The target was 3-hydroxyanthranilic acid dioxygenase from Haploplasma.

Target sequence: MKLIETYEYNNEGYLKLFSYKEWRIAMLNYIDELDINNINHVEAHQETDEVFVLLEGKCQMILYCSERSEFEIVNLEKNKIYNIPSGVYHNHTLSNDAKVLIVEQENTDSLNSIRKYFTTEEKQKLYEIWRIKNEV

Starting binder sequence: SELERFLEQMLMLQEQLDKVERELDAAEANGGSGDDEEEAQELQKLIRQIEQDMEETRQEFLQKVAQ

A model of the two together, with the target as the first chain:
Amino acid sequence: MKLIETYEYNNEGYLKLFSYKEWRIAMLNYIDELDINNINHVEAHQETDEVFVLLEGKCQMILYCSERSEFEIVNLEKNKIYNIPSGVYHNHTLSNDAKVLIVEQENTDSLNSIRKYFTTEEKQKLYEIWRIKNEV
Amino acid sequence: SELERFLEQMLMLQEQLDKVERELDAAEANGGSGDDEEEAQELQKLIRQIEQDMEETRQEFLQKVAQ
Repeated sequence: MKLIETYEYNNEGYLKLFSYKEWRIAMLNYIDELDINNINHVEAHQETDEVFVLLEGKCQMILYCSERSEFEIVNLEKNKIYNIPSGVYHNHTLSNDAKVLIVEQENTDSLNSIRKYFTTEEKQKLYEIWRIKNEV
Repeated sequence: SELERFLEQMLMLQEQLDKVERELDAAEANGGSGDDEEEAQELQKLIRQIEQDMEETRQEFLQKVAQ
């Protein structure tokens, strides 16, 4: 019987590593869909908060306020724990070397999540904010 | 219920797909400029993404009801 279990993921995209009771632990690595030019929607989970921890590289959290139709970008920092509350629209863009730890409820899927796709105008707004954030 | 969640998600995705298709029709009606052609290509890419997300949602639902 092993006294400690070890999980590692070095391929692209999202992978669930394990779950315990209601929680699942996953790794999120770069995949082309997470390049800023390919981000065309945000998602809100109705039944879970979602925890992000930056392990390597860079991750920019994209937040969207539907009431004001406004974006916010937060650059994740190592050694900080970020929680996206249930119902908050978000996405993220990653550097090629990024590794991000995710914690959320095991039952999270597209049936209990809402996707909001950007209009052309919203995509332009996001890109402008992203460009300014990356110039400073 | 799972069925109600599925139908609600598919309706929301369909409404968004319809909106993007109308935007594409407008861009194609203005055809002949480089900006309109580039916009149409981006909108076609978005349509494919939404259709893929609808299929994934359908598959997730089918997996849940098979359990």

Nothing was tested at the bench, and all structures and effects on binding are computational predictions.

## Design 1

When introduced into the starting binder, p.Arg5Gly/p.Ile50Val/p.Glu56Arg was predicted to impair binding. Glycine removed the first helix's salt bridge to target Glu47. On the second helix, Val50 still rested against target Tyr117, but Arg56 brought a positive charge near target Arg115. Both electrostatic changes may have contributed, and the starting binder remained the working design.

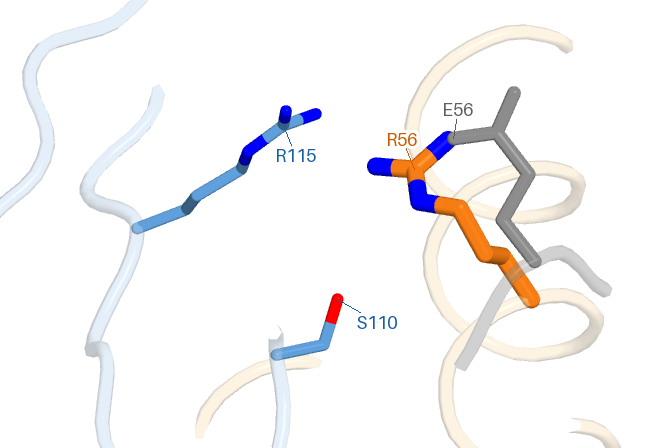
Close-up of p.Glu56Arg with target Ser110 and Arg115, showing the old side chain in gray, the new one in orange and target residues in blue. Each close-up shows one of several predicted models, with close polar atoms joined by dashes; the text counts only contacts that most of the models share.

## Design 2

The modelled complex with the p.Arg5Asp/p.Lys45His variant was less tight than that of the working design. Asp5 replaced the salt bridge to target Glu47 with a pairing of like charges, and His45 lost the lysine's hydrogen bond to target Asn38. Repulsion at position 5 was the likelier cause, although it was not isolated.

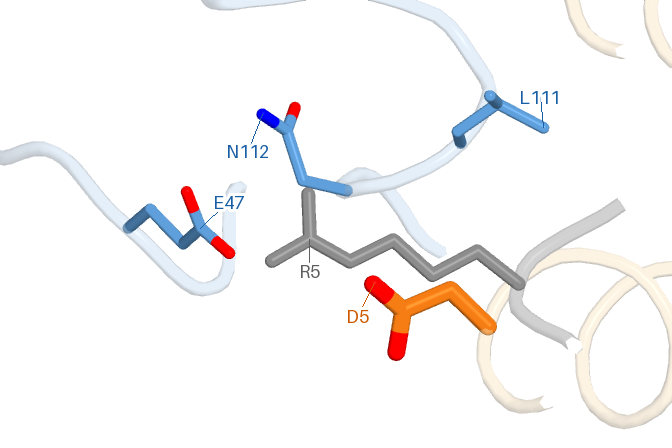
Close-up of p.Arg5Asp with target Glu47, Leu111 and Asn112.

## Design 3

Against the working design, the p.Glu2Tyr/p.Lys45His/p.Phe61Arg variant lost heavily on predicted affinity, and its position on the target was uncertain. Binder Glu2 had only grazed target Leu111, whereas binder Phe61 had packed against it. A charged arginine plausibly made a poor partner for that nonpolar side chain.

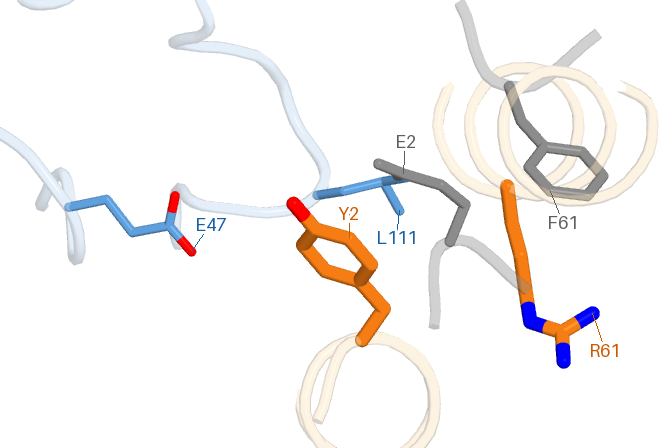
Close-up of p.Phe61Arg and p.Glu2Tyr with target Glu47 and Leu111.

## Design 4

The p.Gln16Met/p.Phe61Tyr variant was computed to bind far less strongly than the working design, with no reliable arrangement of the complex. Gln16, on the binder's first helix, had hydrogen-bonded to the backbone of target Arg115 and Tyr117, which a methionine side chain could not reproduce. Tyr61 also added a hydroxyl to a ring that had lain against target Leu111.

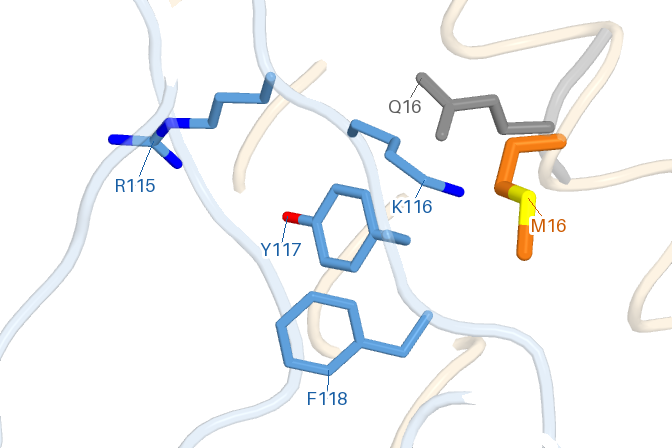
Close-up of p.Gln16Met with target Arg115, Lys116, Tyr117 and Phe118.

## Design 5

Carrying p.Gln16Thr/p.Leu46Met/p.Lys64Trp, the binder was expected to attach much less firmly and could not be placed with confidence. Threonine may have been too short to reach the target backbone from position 16. Met46 reshaped a side chain that had packed against target Asn40 and Tyr117, while Trp64 removed the charge that had paired with target Asp109.

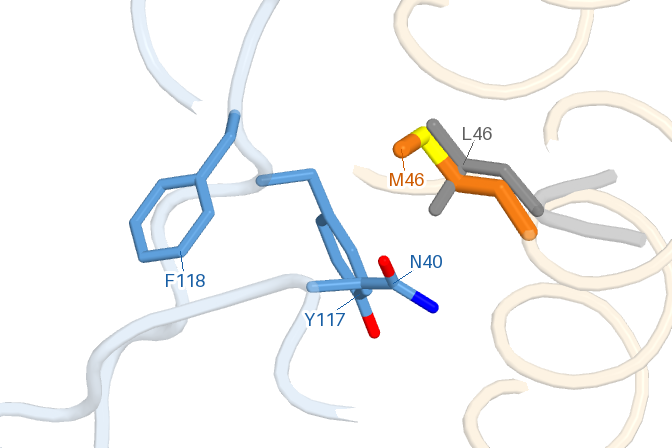
Close-up of p.Leu46Met with target Asn40, Tyr117 and Phe118.

## Design 6

The model suggested that p.Leu13Phe/p.Asp53Ile left affinity far lower than before, and it gave no dependable binding geometry. Binder Leu13 had packed against target Tyr117, and binder Asp53 had hydrogen-bonded to that tyrosine while forming a salt bridge with target Arg115. Crowding by phenylalanine or the loss of polarity at position 53 could have been responsible.

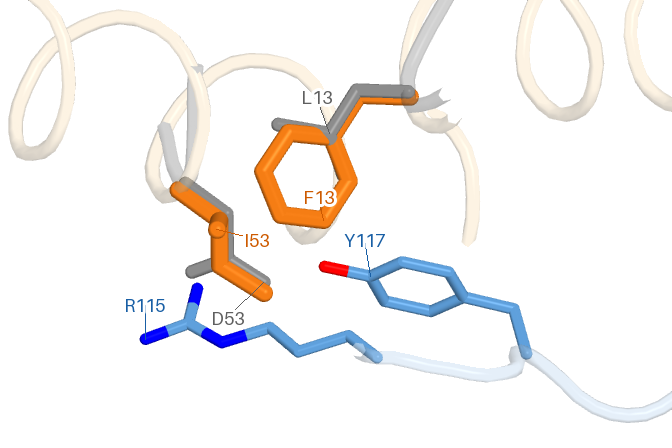
Close-up of p.Asp53Ile and p.Leu13Phe with target Arg115 and Tyr117, the variant being superimposed on the earlier design's pose.

## Design 7

When introduced into the working design, p.Phe6Gln/p.Lys45Tyr was predicted to impair binding severely, leaving the binding mode unresolved. Gln6 put a polar amide where a ring on the first helix had contacted target Leu111. Tyr45 replaced the lysine that had bonded to target Asn38. Lost hydrophobic packing at position 6 offered one explanation.

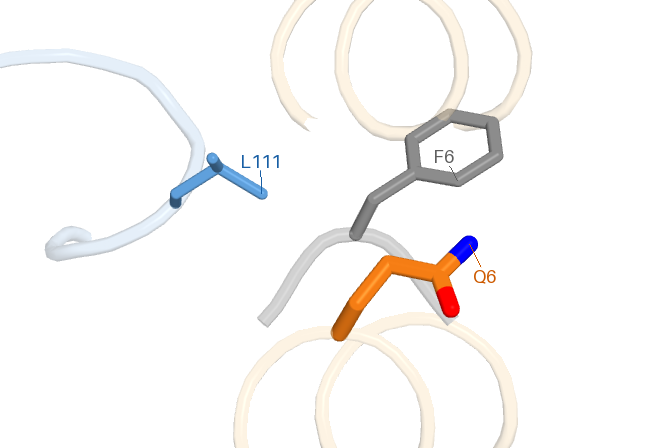
Close-up of p.Phe6Gln with target Leu111.

## Design 8

The complex with the p.Glu23Asp/p.Gln49Asp/p.Asp53Gln variant was predicted to be tighter than that of the working design. Asp49, on the second helix, formed a hydrogen bond to target Asn40, where glutamine had only brushed target Tyr117. Gln53 gave up the salt bridge to target Arg115 and the bond to Tyr117, but still packed against the arginine and hydrogen-bonded to it. The shorter Asp23 lost the bond to target Thr120. With several contacts lost, the gain was not readily explained. This variant became the working design.

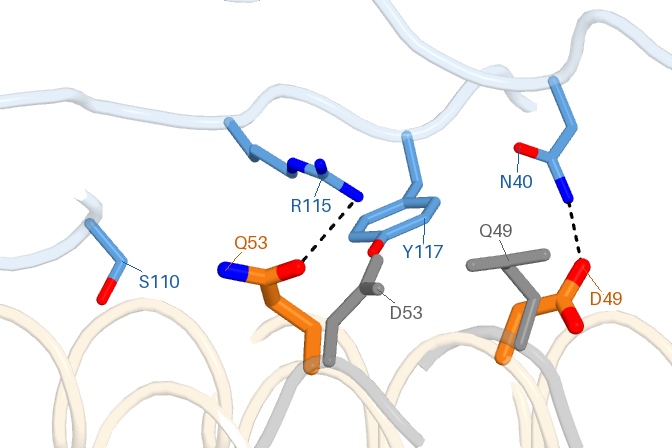
Close-up of p.Asp53Gln and p.Gln49Asp with target Asn40, Ser110, Arg115 and Tyr117.

## Design 9

Against the new working design, the p.Ile50Tyr variant lost by a wide margin on predicted affinity, and no credible pose emerged. Binder Ile50 had packed against target Tyr117. Because this change stood alone, it suggested that the site could not accommodate a large aromatic ring in place of a compact aliphatic side chain.

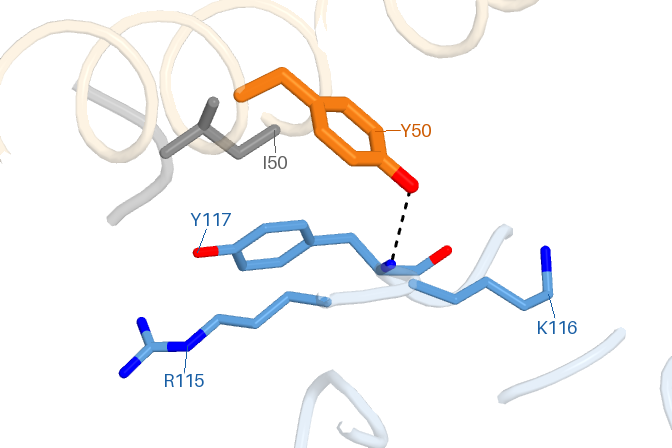
Close-up of p.Ile50Tyr with target Arg115, Lys116 and Tyr117.

## Design 10

The p.Gln9Glu/p.Lys64Arg variant was computed to bind much less strongly than the working design, in an uncertain orientation. Binder Gln9 had packed against target Leu111 and hydrogen-bonded to the backbone of target Ser113. Glutamate kept its shape but added a negative charge and could not donate a hydrogen bond. This seemed more disruptive than Arg64, which preserved the positive charge that had faced target Asp109.

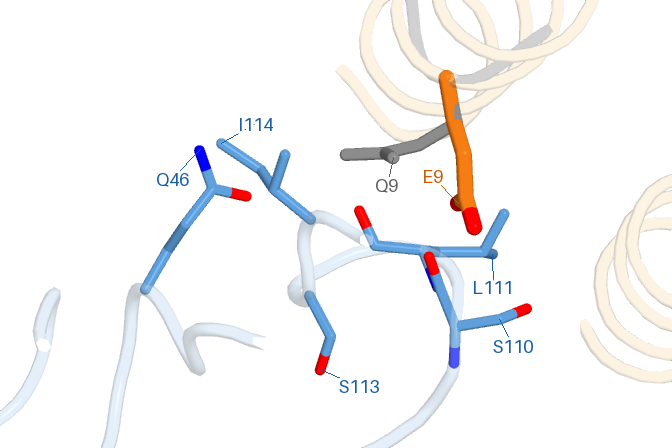
Close-up of p.Gln9Glu with target Gln46, Ser110, Leu111, Ser113 and Ile114, the variant being superimposed on the earlier design's pose.

## Design 11

Carrying p.Phe6Gln/p.Gln9Glu/p.Ile50Ala, the binder was expected to attach far less firmly, and the model could not settle its placement. Gln6 and Glu9 made the surface facing target Leu111 more polar, and each had already appeared in a much weaker variant. Ala50 also removed most of a side chain that had met target Tyr117. Their separate effects could not be distinguished.

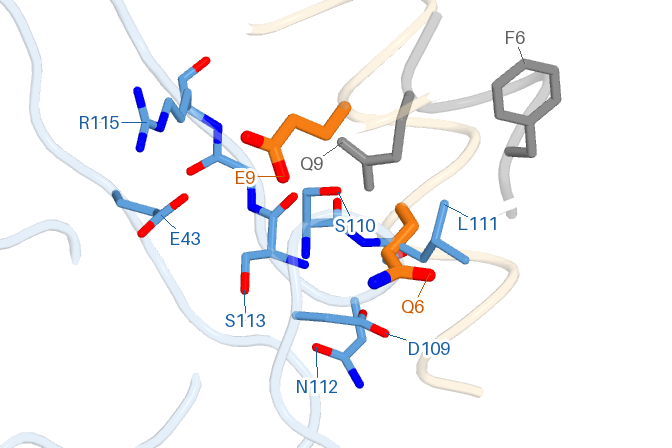
Close-up of p.Gln9Glu and p.Phe6Gln with the target segment from Asp109 to Arg115, the variant being superimposed on the earlier design's pose.

## Design 12

The model suggested that p.Asp49Tyr left affinity lower than before. The aspartate's hydrogen bond to target Asn40 disappeared, and the tyrosine made only glancing contact with Asn40 and target Tyr117. A small polar residue apparently suited this position better than a bulky ring that found little to pack against.

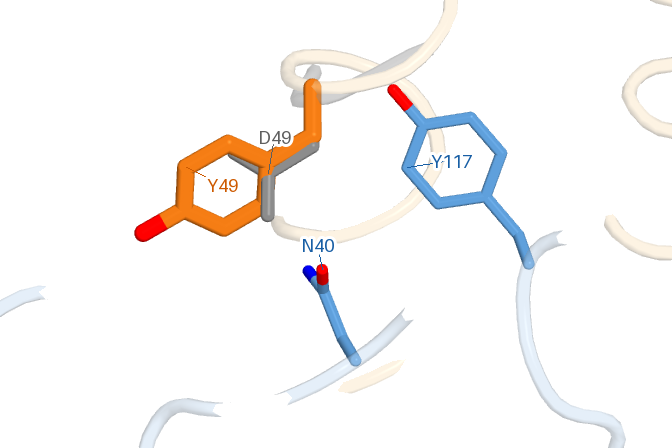
Close-up of p.Asp49Tyr with target Asn40 and Tyr117.

## Design 13

When introduced into the working design, p.Lys45Trp had essentially no predicted effect on binding and was not retained. Binder Lys45 by then only skimmed target Asn40, and tryptophan made no persistent contact. Position 45 thus appeared peripheral, pointing to the accompanying changes as the likelier causes of the losses in designs 2, 3 and 7.

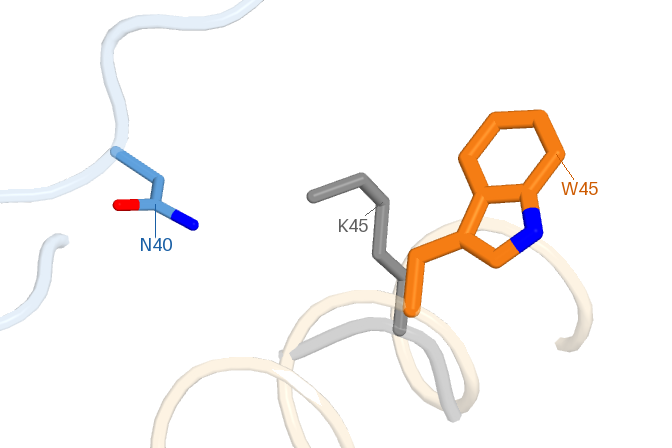
Close-up of p.Lys45Trp with target Asn40.

## Design 14

The modelled complex with the p.Met12Leu/p.Leu46Ala/p.Glu60Tyr variant was far less tight than that of the working design, and its geometry was unreliable. Binder Met12 had packed against target Ile114, Leu46 against target Asn40 and Tyr117, and Glu60 had hydrogen-bonded to target Ser110. Branching at position 12, truncation at 46 or added bulk at 60 could each have disturbed the fit.

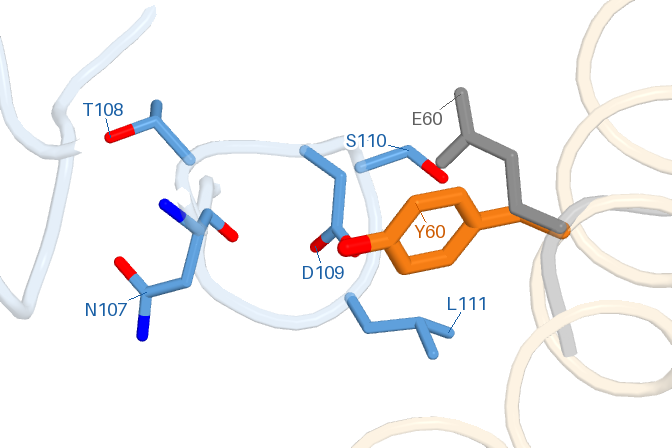
Close-up of p.Glu60Tyr with target residues Asn107 to Leu111, the variant being superimposed on the earlier design's pose.

## Design 15

Against the working design, the p.Leu46Ser variant lost on predicted affinity. Serine formed a hydrogen bond to target Asn40 but gave up the leucine's packing against that residue and target Tyr117. Even with a further bond from binder Glu39 to target Thr120, polar contacts apparently did not compensate for the missing nonpolar surface.

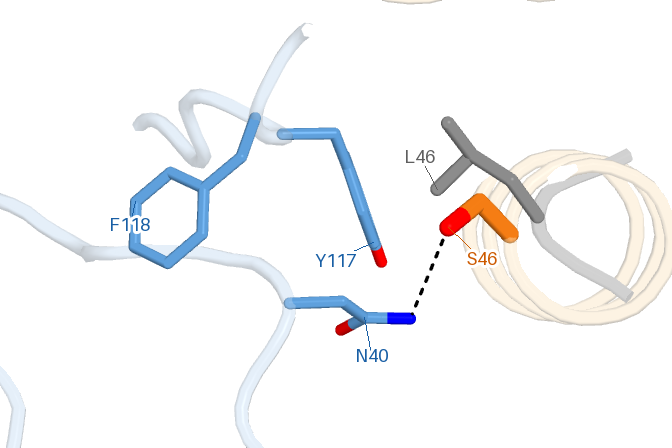
Close-up of p.Leu46Ser with target Asn40, Tyr117 and Phe118.

## Design 16

The p.Glu60Leu variant was computed to bind more strongly than the working design. Glu60, late in the binder's second helix, had hydrogen-bonded to target Ser110 but sat near the like charge of target Asp109. Leucine instead packed against Asp109 and target Leu111. Relief of repulsion together with a compact hydrophobic contact probably outweighed the lost bonds, and the change was carried forward.

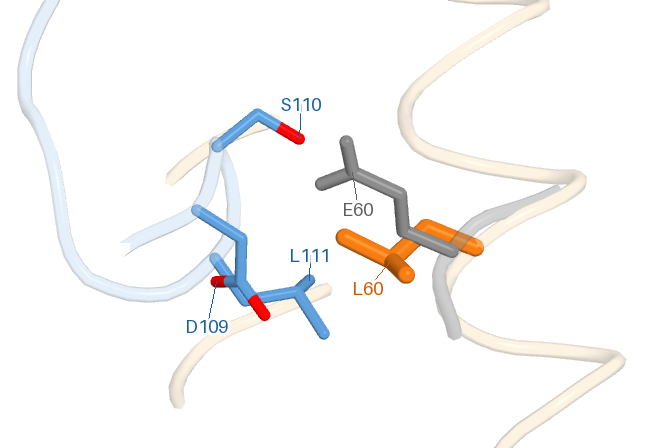
Close-up of p.Glu60Leu with target Asp109, Ser110 and Leu111.

## Design 17

Carrying p.Gln9Tyr/p.Glu42Arg, the binder was expected to attach more firmly. Tyr9 exchanged the glutamine's contacts with target Gln46, Leu111 and Ser113 for packing against target Ile114 and a hydrogen bond to the backbone of target Arg115. Glu42, on the second helix, had made no lasting contact. Arg42, longer and rich in hydrogen-bond donors, bonded to target Asn40 and the backbone of target Phe118 and Thr119, and packed against Asn40 and target Lys123.

Binder Lys19 and Asp23 also engaged target Thr119 and Thr120, respectively, while binder Phe6 lost its packing and Asp49 and Gln53 their hydrogen bonds. Neither change could be credited alone, and both entered the working design.

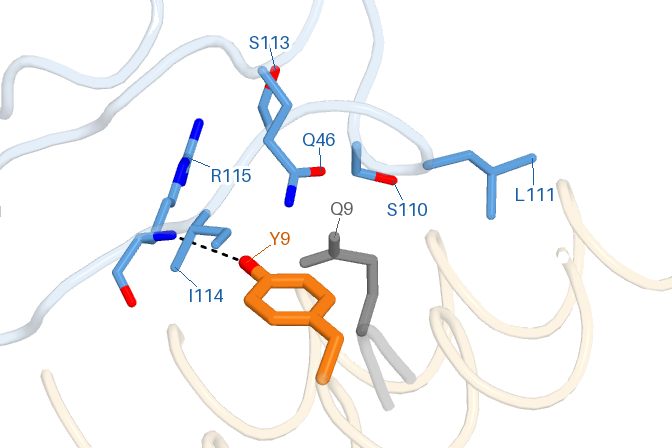
Close-up of p.Gln9Tyr with target Gln46, Ser110, Leu111, Ser113, Ile114 and Arg115.

## Design 18

The model suggested that p.Ser1Gly/p.Thr57Lys left affinity about where it was. Binder position 1 made no stable contact with either residue. Lys57 replaced the threonine's hydrogen bond to target Ser110 with packing there and bonds to the backbone of target Ser110 and Ser113, but binder Tyr9 lost its bond to target Arg115. Gains and losses may have cancelled, and neither change was kept.

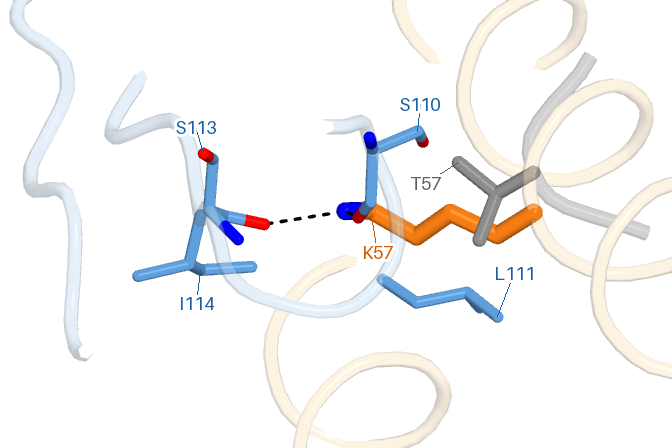
Close-up of p.Thr57Lys with target Ser110, Leu111, Ser113 and Ile114.

## Final design and target preferences

Design 17 was the best overall, with a confidently modelled interface and far stronger predicted binding than the starting binder. It carried p.Gln9Tyr/p.Glu23Asp/p.Glu42Arg/p.Gln49Asp/p.Asp53Gln/p.Glu60Leu.

Final binder sequence: SELERFLEYMLMLQEQLDKVERDLDAAEANGGSGDDEEEAQRLQKLIRDIEQQMEETRQLFLQKVAQ

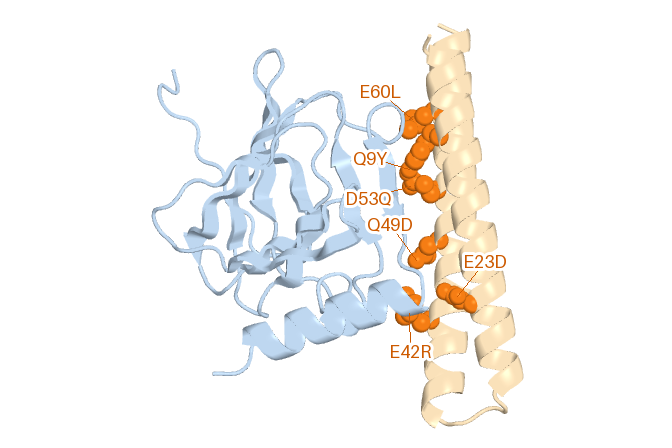
The whole final complex, with the target in pale blue, the binder in pale orange and side chains that differ from the start as orange spheres.

The predictions favored a binder covering the target from Asp109 to Thr120, with medium-sized aliphatic residues at binder positions 13, 46 and 50 around target Tyr117, Tyr9 and Met12 against target Ile114, and Leu60 beside target Asp109 and Leu111. They also favored hydrogen bonds to the target backbone from binder Tyr9, Gln16 and Arg42, a positive residue at position 5 opposite target Glu47, and a polar residue at 53 beside target Arg115. Single changes supported the choices at 46, 50 and 60, whereas the others rested on combined changes and modelled contacts. Binder positions 1 and 45 appeared tolerant.

The predictions disfavored tyrosine at binder positions 49 and 50 and a small polar residue at 46. Less directly, they argued against glutamate at 9, more polar replacements for Phe6 and Phe61, loss of Gln16, and like charges facing target Glu47, Asp109 or Arg115.